Side-chain replacements in a nanobody designed against a Snodgrassella alvi protein

The target is the peptidase S24/S26A/S26B/S26C domain-containing protein of Snodgrassella alvi.

Target sequence: MVEVSEKWARNNIGNNLKSISIITASGDSMHPTFHNGDWLFVDQTINFYEGDGIYVFASAIGLKVKRLQRALNGDLWVVSDNKAYTIDVIPKSELDTIKICGKVVATLRLERI

Starting nanobody, numbered sequentially along the chain: QVQLVESGGGLVQAGASLRLSCAASGSIDSSRILVMGWYRQAPGKQRELVAAIITQNGETNYADSVKGRFTISRDRAKNMVYLQMNSLKPEDTAVYYCNFIIFEGGEITQSWGQGTQVTVSS

Backbone model:
């Protein structure tokens, strides 16, 4: 699971100015795409779904970093790249229960031996 | 686009100190530099991270092999990064490279310096 602080979210949600924020990945749900401890570079100006990609988004249970994919029927698939995890589906009628905060545009692996 | 120039390398005895400096040449908006870092490569080995610093908040990360001996710092106004290397060991012998991670024009790019040799004799 990747953790994102509430302070980061509060300071960055709704910012329409072009900016990059750096957050630290936690957990293994996005392995092998990125790993625990990696720095994730998040473009906060992309606060909407613009196609398949890895997003930071707010949900009822907190901030998450996952791959988002829109199905043909309009549902939103929340995908962990680690195949040990199941895909969550958000019905199109419930898309307002999440808020996209930014898109991960790069990762940097910080030192894992 | 951005050119990086390292300085401060040399030949020293084990236990000595060196301070590496890296400057960006040219005009660059400091707010676009996201991470400054130092990497090293010994002969026959892969280039490895030594230390990195997030320019916005000063958060640092160090390789385990240098933790407690090396200190990274930056001067944001001058777009400079430094590596203070204390208690040097022969195992620290390598070419040291400066690296900036830059966000510009919607893209994350990296700039690398040419490298500076550090040799630690026993």
């Amino acid at each position: 699971m990747v953790e994102v602080s509430e302070k980061w979210a509060r300071n960055n949600i709704g910012n329409n100015l072009k900016s990059i924020s750096i957050i630290t990945a936690s957990g293994d749900s996005m392995h092998p795409t990125f790993h625990n401890g990696d720095w994730l570079f998040v473009d906060q100006t992309i606060n909407f779904y613009e196609g398949d990609g890895i997003y930071v988004f707010a949900s009822a249970i907190g901030l998450k970093v996952k791959r988002l994919q829109r199905a043909l029927n309009g549902d939103l698939w929340v995908v962990s790249d680690n195949k040990a995890y199941t895909i969550d589906v958000i019905p199109k009628s419930e898309l307002d229960t999440i808020k996209i905060c930014g898109k991960v545009v790069a990762t940097l692996r910080l030192e894992r031996i | 686009q951005v050119q990086l120039v390292e300085s401060g390398g040399g030949l020293v005895q084990a236990g000595a100190s060196l301070r590496l400096s890296c400057a960006a040449s040219g005009s660059i908006d400091s707010s676009r530099i996201l991470v400054m870092g130092w990497y090293r490569q010994a002969p026959g080995k892969q280039r490895e991270l030594v230390a990195a610093i997030i320019t916005q908040n000063g958060e640092t990360n160090y390789a385990d092999s240098v933790k407690g001996r090396f200190t990274i710092s930056r001067d944001r106004a001058k777009n400079m990064v430094y590596l203070q290397m204390n208690s040097l060991k022969p195992e620290d012998t390598a070419v040291y490279y400066c690296n900036f991670i830059i966000f510009e024009g919607g893209e994350i790019t990296q700039s690398w310096g040419q490298g500076t040799q550090v040799t630690v004799s026993s």

All structures and changes in binding are computational predictions, and none has been confirmed by measurement.

The first step makes the replacement Val35Leu in CDR1, and this binder is predicted to underperform the starting design, which serves as the reference until a variant improves on it. Val35 rests against target Trp39 and Phe41, whereas the leucine variant cannot be placed reliably on the target. Leucine is also hydrophobic but reaches farther, which suggests that room beside these rings is limited.

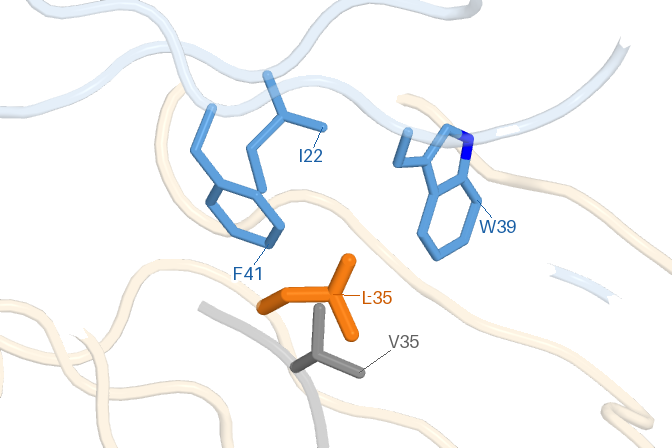
Val35Leu is shown with the old side chain in gray, the new one in orange and target Ile22, Trp39 and Phe41 in blue. In every panel, a dashed line is a polar contact in that particular model; the text counts only contacts that most of the models share.

When Leu34Arg in CDR1 and Glu59Pro in CDR2 are modeled together, the complex is destabilized. In the reference, Leu34 lies against target Ile20 and Phe41, and Glu59 against target Trp39; the variant has no dependable binding geometry. A charge on a nonpolar patch and a proline constraining the backbone are both plausible costs, and this step does not separate them.

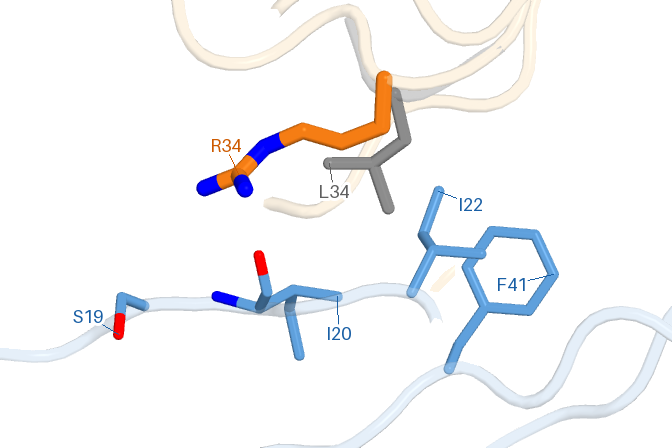
Leu34Arg is superimposed on the reference pose near target Ile20, Ile22 and Phe41.

Between the reference and a variant with Gln56Asp in CDR2, the better predicted binder is the variant. Gln56 has no lasting contact with the target, while Asp56 forms a salt bridge with target Lys18. The gain probably comes from placing a carboxylate within reach of that positive charge. Asp56 is carried forward in the new reference.

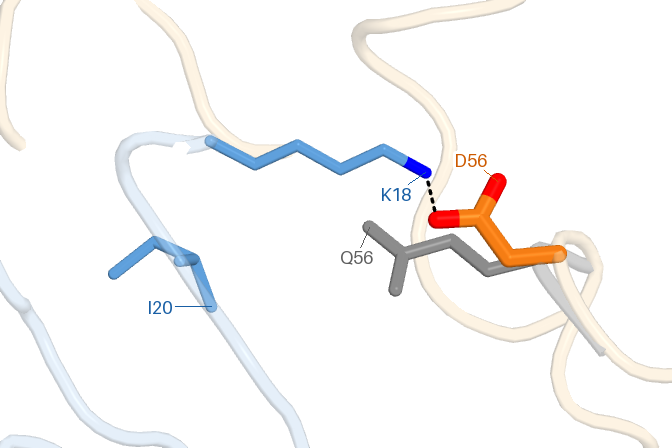
Gln56Asp is shown with target Lys18 and Ile20.

The binder with Asp56Ile is predicted to fall far short of the reference. Isoleucine cannot make the salt bridge to target Lys18, and the binder's placement becomes uncertain. Since the original glutamine also lacked this bridge yet allowed a defined complex, a branched, nonpolar side chain may carry a further penalty here.

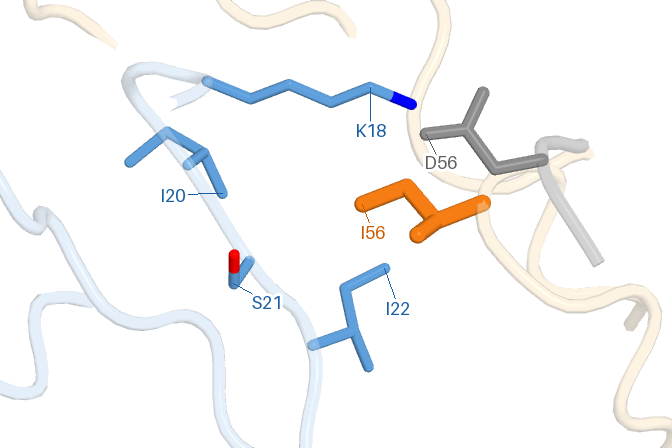
Asp56Ile is overlaid on the reference pose beside target Lys18, Ile20 and Ile22.

When Val35Leu is modeled again, now with Ile108Met in CDR3, the complex is strongly destabilized. The reference sets Val35 against target Trp39 and Phe41, and Ile108 against target Phe41 and Val105, but no trustworthy arrangement emerges for the variant. Both replacements lengthen side chains that meet the same ring and may crowd it. Leucine was already unfavorable alone, so methionine's share is unclear.

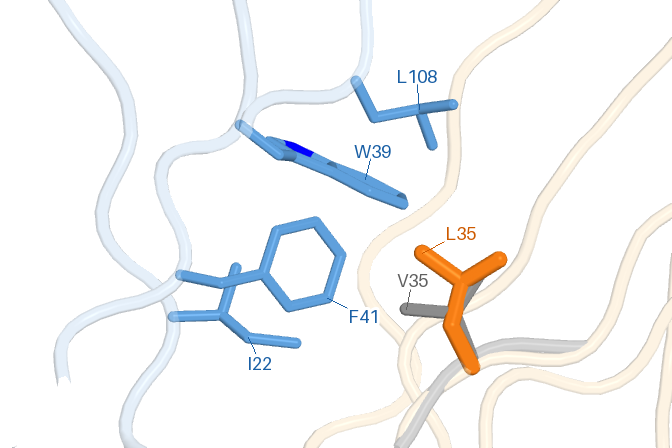
Val35Leu is laid onto the reference pose with target Trp39, Phe41 and Leu108.

Of the reference and a variant carrying Leu34Pro and the CDR2 replacement Ile54Arg, the reference is expected to bind better. Its Leu34 covers target Ile20 and Phe41, and its Ile54 covers target Ile22 and Trp39. The variant's contacts cannot be assigned with confidence. Proline offers less nonpolar reach and arginine brings charge to a hydrophobic surface, so either could be responsible.

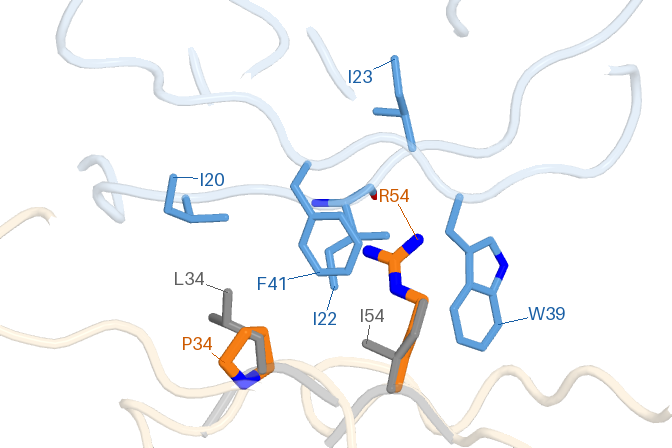
Ile54Arg and Leu34Pro are superimposed on the reference pose near target Ile20, Ile22, Trp39 and Phe41.

The binder with Val35Ile and, in CDR2, Asn61His underperforms the reference in the prediction. Val35 touches target Trp39 and Phe41, and Asn61 touches target Trp39 and Leu110, while the variant settles into no clear position. Both new side chains are larger. Crowding around the tryptophan would agree with the results for leucine at position 35, although neither replacement is isolated here.

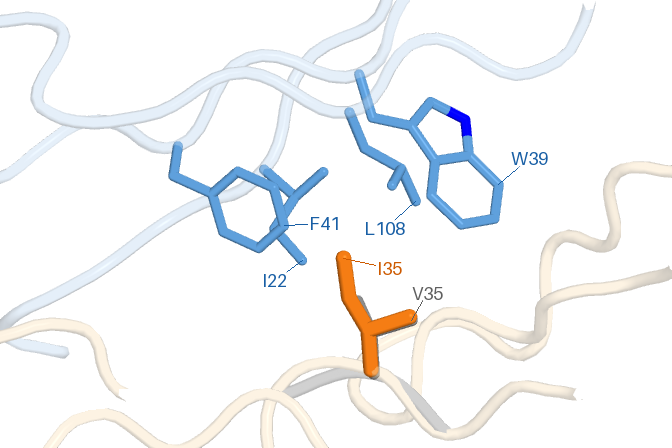
Val35Ile is overlaid on the reference pose with target Ile22, Trp39 and Phe41.

Modeling Glu59Asp with Ile108Gln destabilizes the complex severely. Glu59 only grazes target Thr24 and Trp39 in the reference, whereas Ile108 sits against target Phe41 and Val105. The variant cannot be positioned reliably. A polar amide on that hydrophobic patch seems the likelier cause, though shortening residue 59 may contribute.

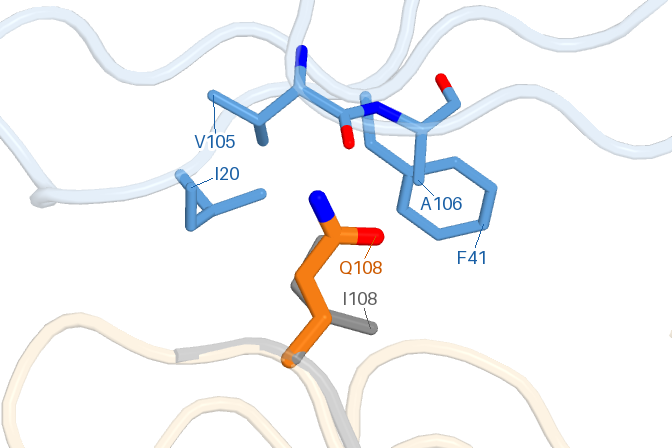
Ile108Gln is laid onto the reference pose beside target Phe41, Val105 and Ala106.

Between the reference and a variant with Ile53Val in CDR2 and Phe103His in CDR3, neither is predicted to be clearly the better binder. Val53 brushes target Trp39 as isoleucine does, and His103 preserves the packing of phenylalanine against target Ile20. A peripheral residue can apparently be trimmed, and one flat ring can stand in for another. The reference remains unchanged.

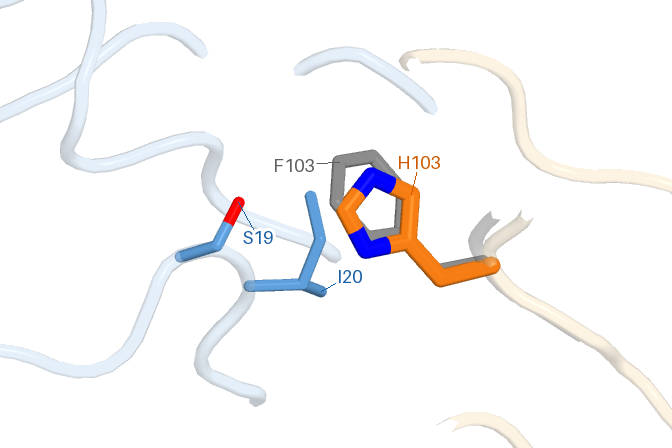
Phe103His is shown with target Ser19 and Ile20.

The binder with Ile54Thr and Thr60Asp, both in CDR2, is computed to underperform the reference. Ile54 lies on target Ile22 and Trp39, while Thr60 makes only glancing contact with that tryptophan; the variant's placement is unresolved. Threonine keeps the branching of isoleucine but is smaller and polar, so lost hydrophobic coverage is a reasonable explanation, with the added charge at position 60 a possible second.

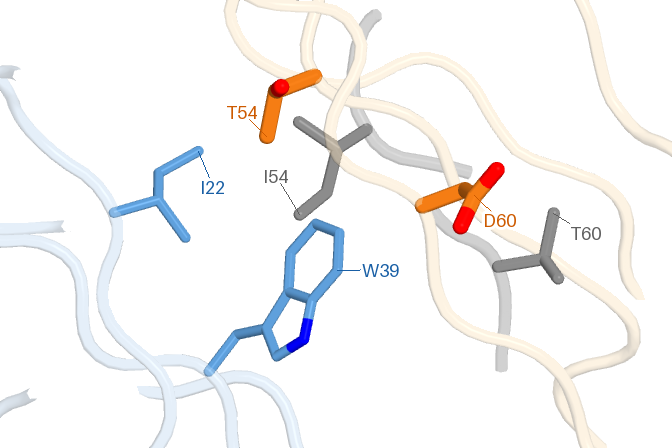
Ile54Thr and Thr60Asp are shown with target Ile22 and Trp39.

When Ser30Lys in CDR1 and Glu107Lys in CDR3 are modeled, the complex is stabilized. Neither original residue touches the target consistently, but Lys30 skims target Leu17 and Lys107 rests on target Ala9. The binder also shifts, so that its Arg32 forms hydrogen bonds to the backbone of target Leu17 and Ile20, while Asp56 loses its salt bridge to target Lys18. The benefit may owe more to this rearrangement than to the contacts of either lysine. Both replacements enter the reference.

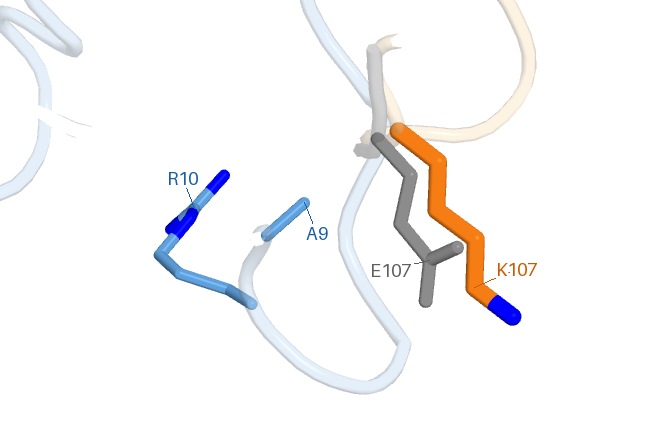
Glu107Lys is shown near target Ala9 and Arg10, with the earlier binder laid onto the new pose.

Of this reference and a variant with Glu104Ser and Thr109Ser in CDR3, the variant is the better predicted binder. Neither position has a persistent contact with the target before or after, so the contacts do not explain the improvement. Both serines are carried forward.

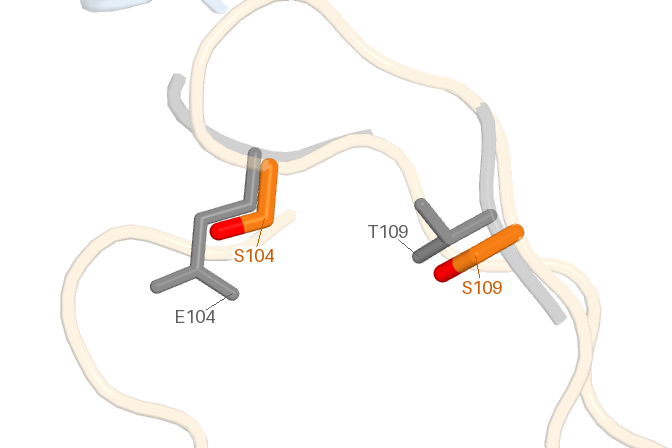
Glu104Ser and Thr109Ser are shown with no target residue close enough to be drawn.

The binder with Ala52Pro in CDR2 and Lys107Tyr is expected to underperform the reference. Pro52 extends the contact of alanine with target Trp39 to target Leu108 and Leu110, but Tyr107 gives up the light touch of lysine on target Trp8. Binder Asn61, Ile101 and Ile108 also lose their packing against target Trp39, Val2 and Val4, respectively. These scattered losses appear to outweigh the local gain.

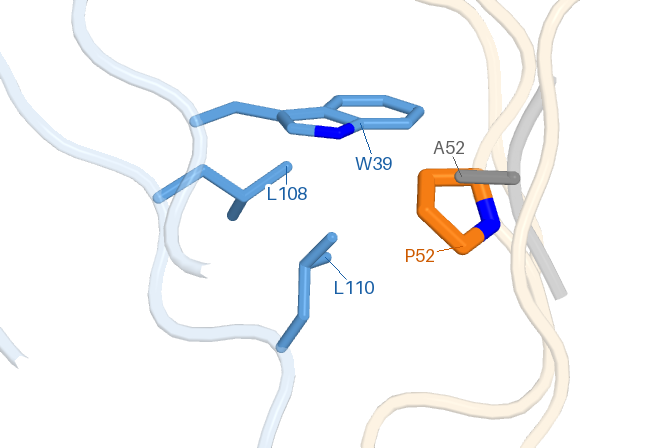
Ala52Pro is shown with target Trp39, Leu108 and Leu110.

When Gln110Arg in CDR3 is modeled alone, the complex is greatly destabilized. Gln110 lies against target Val2, whereas arginine merely grazes target Leu108. Binder Ile101, Phe103 and Ile108 lose contact with target Val2, Trp8 and Val4, respectively, although Ile108 gains target Ile20. The longer, positively charged side chain seems to disrupt the fit between CDR3 and the target's N-terminal segment.

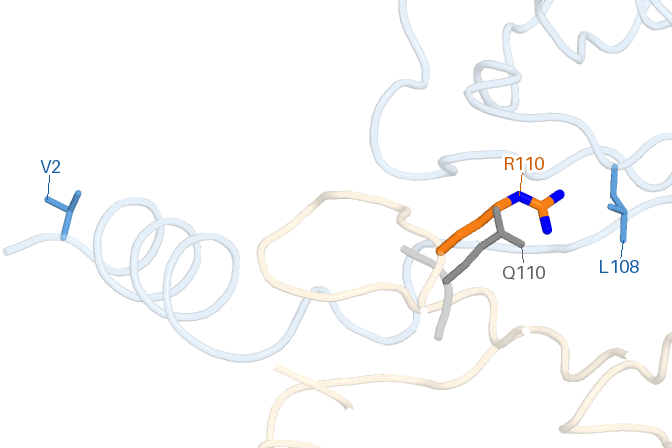
Gln110Arg is shown with target Val2 and Leu108.

Between the reference and a variant combining Asp29Ser and Ser31Arg in CDR1 with Ala52Pro and Gln110Glu, the better predicted binder is the variant. Residue 29 still has no stable contact, and residue 31 still only brushes target Leu17. Pro52 keeps target Trp39 and adds target Leu108. Glu110 retains the packing against target Val2, hydrogen-bonds to its backbone and reaches target Met1. Elsewhere, framework Tyr39 bonds to the backbone of target Met1, and Ile108 gains target Ile20.

In exchange, binder Leu49 leaves target Leu110, Asn61 leaves target Trp39, and Glu59 loses a hydrogen bond to target Thr24. A closer fit to the N-terminal segment is a plausible source of the gain, given the opposite result with Arg110, but no single replacement can be credited. All four are kept.

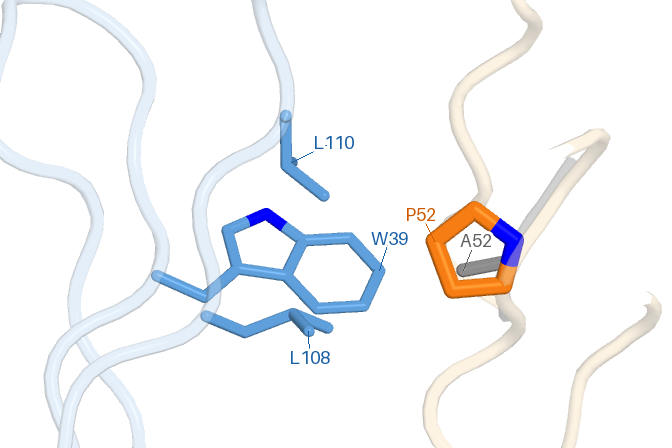
Ala52Pro is shown beside target Trp39, Leu108 and Leu110.

The binder with Arg31Tyr and Arg32Tyr in CDR1 is predicted to underperform this reference. Tyr31 loses the faint contact with target Leu17. Tyr32 lies against target Leu17 and Lys18 but lacks the hydrogen bonds that Arg32 makes to the backbone of target Leu17 and Ile20. A guanidinium group can donate to several carbonyls at once, and ring packing apparently does not compensate. Both arginines stay.

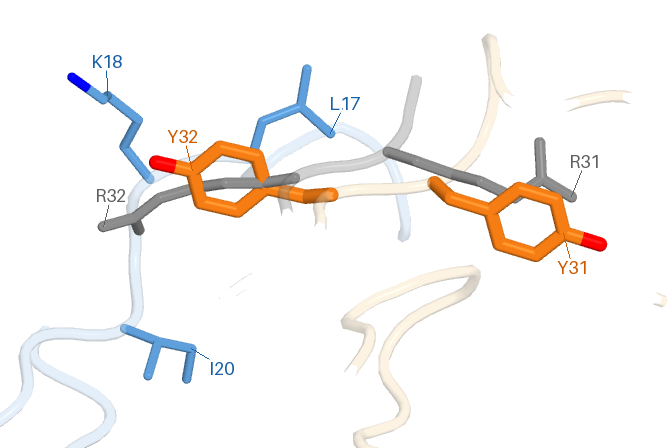
Arg32Tyr and Arg31Tyr are shown with target Leu17, Lys18 and Ile20.

The best design overall carries Asp29Ser, Ser30Lys, Ser31Arg, Ala52Pro, Gln56Asp, Glu104Ser, Glu107Lys, Thr109Ser and Gln110Glu. It is predicted to bind far better than the starting nanobody, and its interface is modeled with confidence.

Final sequence: QVQLVESGGGLVQAGASLRLSCAASGSISKRRILVMGWYRQAPGKQRELVAPIITDNGETNYADSVKGRFTISRDRAKNMVYLQMNSLKPEDTAVYYCNFIIFSGGKISESWGQGTQVTVSS

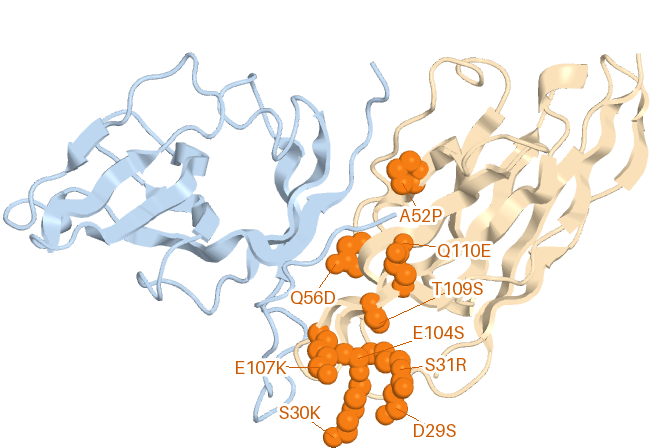
The whole final complex is shown with the target in pale blue, the binder in pale orange and side chains that differ from the start as orange spheres.

The predictions favor a binder that covers the hydrophobic strand residues Ile20, Ile22, Trp39, Phe41 and Leu108 of the target with closely fitting nonpolar side chains. Binder Leu34, Val35, Ile54, Ile101 and Ile108 supply this core, joined by a small residue at position 52, where proline appears in both a gain and a loss. Position 103 suits a ring, with Phe103 meeting target Trp8, Leu17 and Ile20.

Around that core, the predictions favor hydrogen bonds to the target's backbone, from Arg32 to target Leu17 and Ile20, from Glu110 to target Val2, and from Tyr39 to target Met1. Aspartate is the preferred residue of those tried at position 56, although its salt bridge does not survive the shift in pose. The clearest things to avoid in the binder are leucine at 35, isoleucine at 56 and arginine at 110. Paired replacements also argue, less directly, against isoleucine at 35, charge or proline at 34, polar side chains at 54, methionine or glutamine at 108, and tyrosine at 32.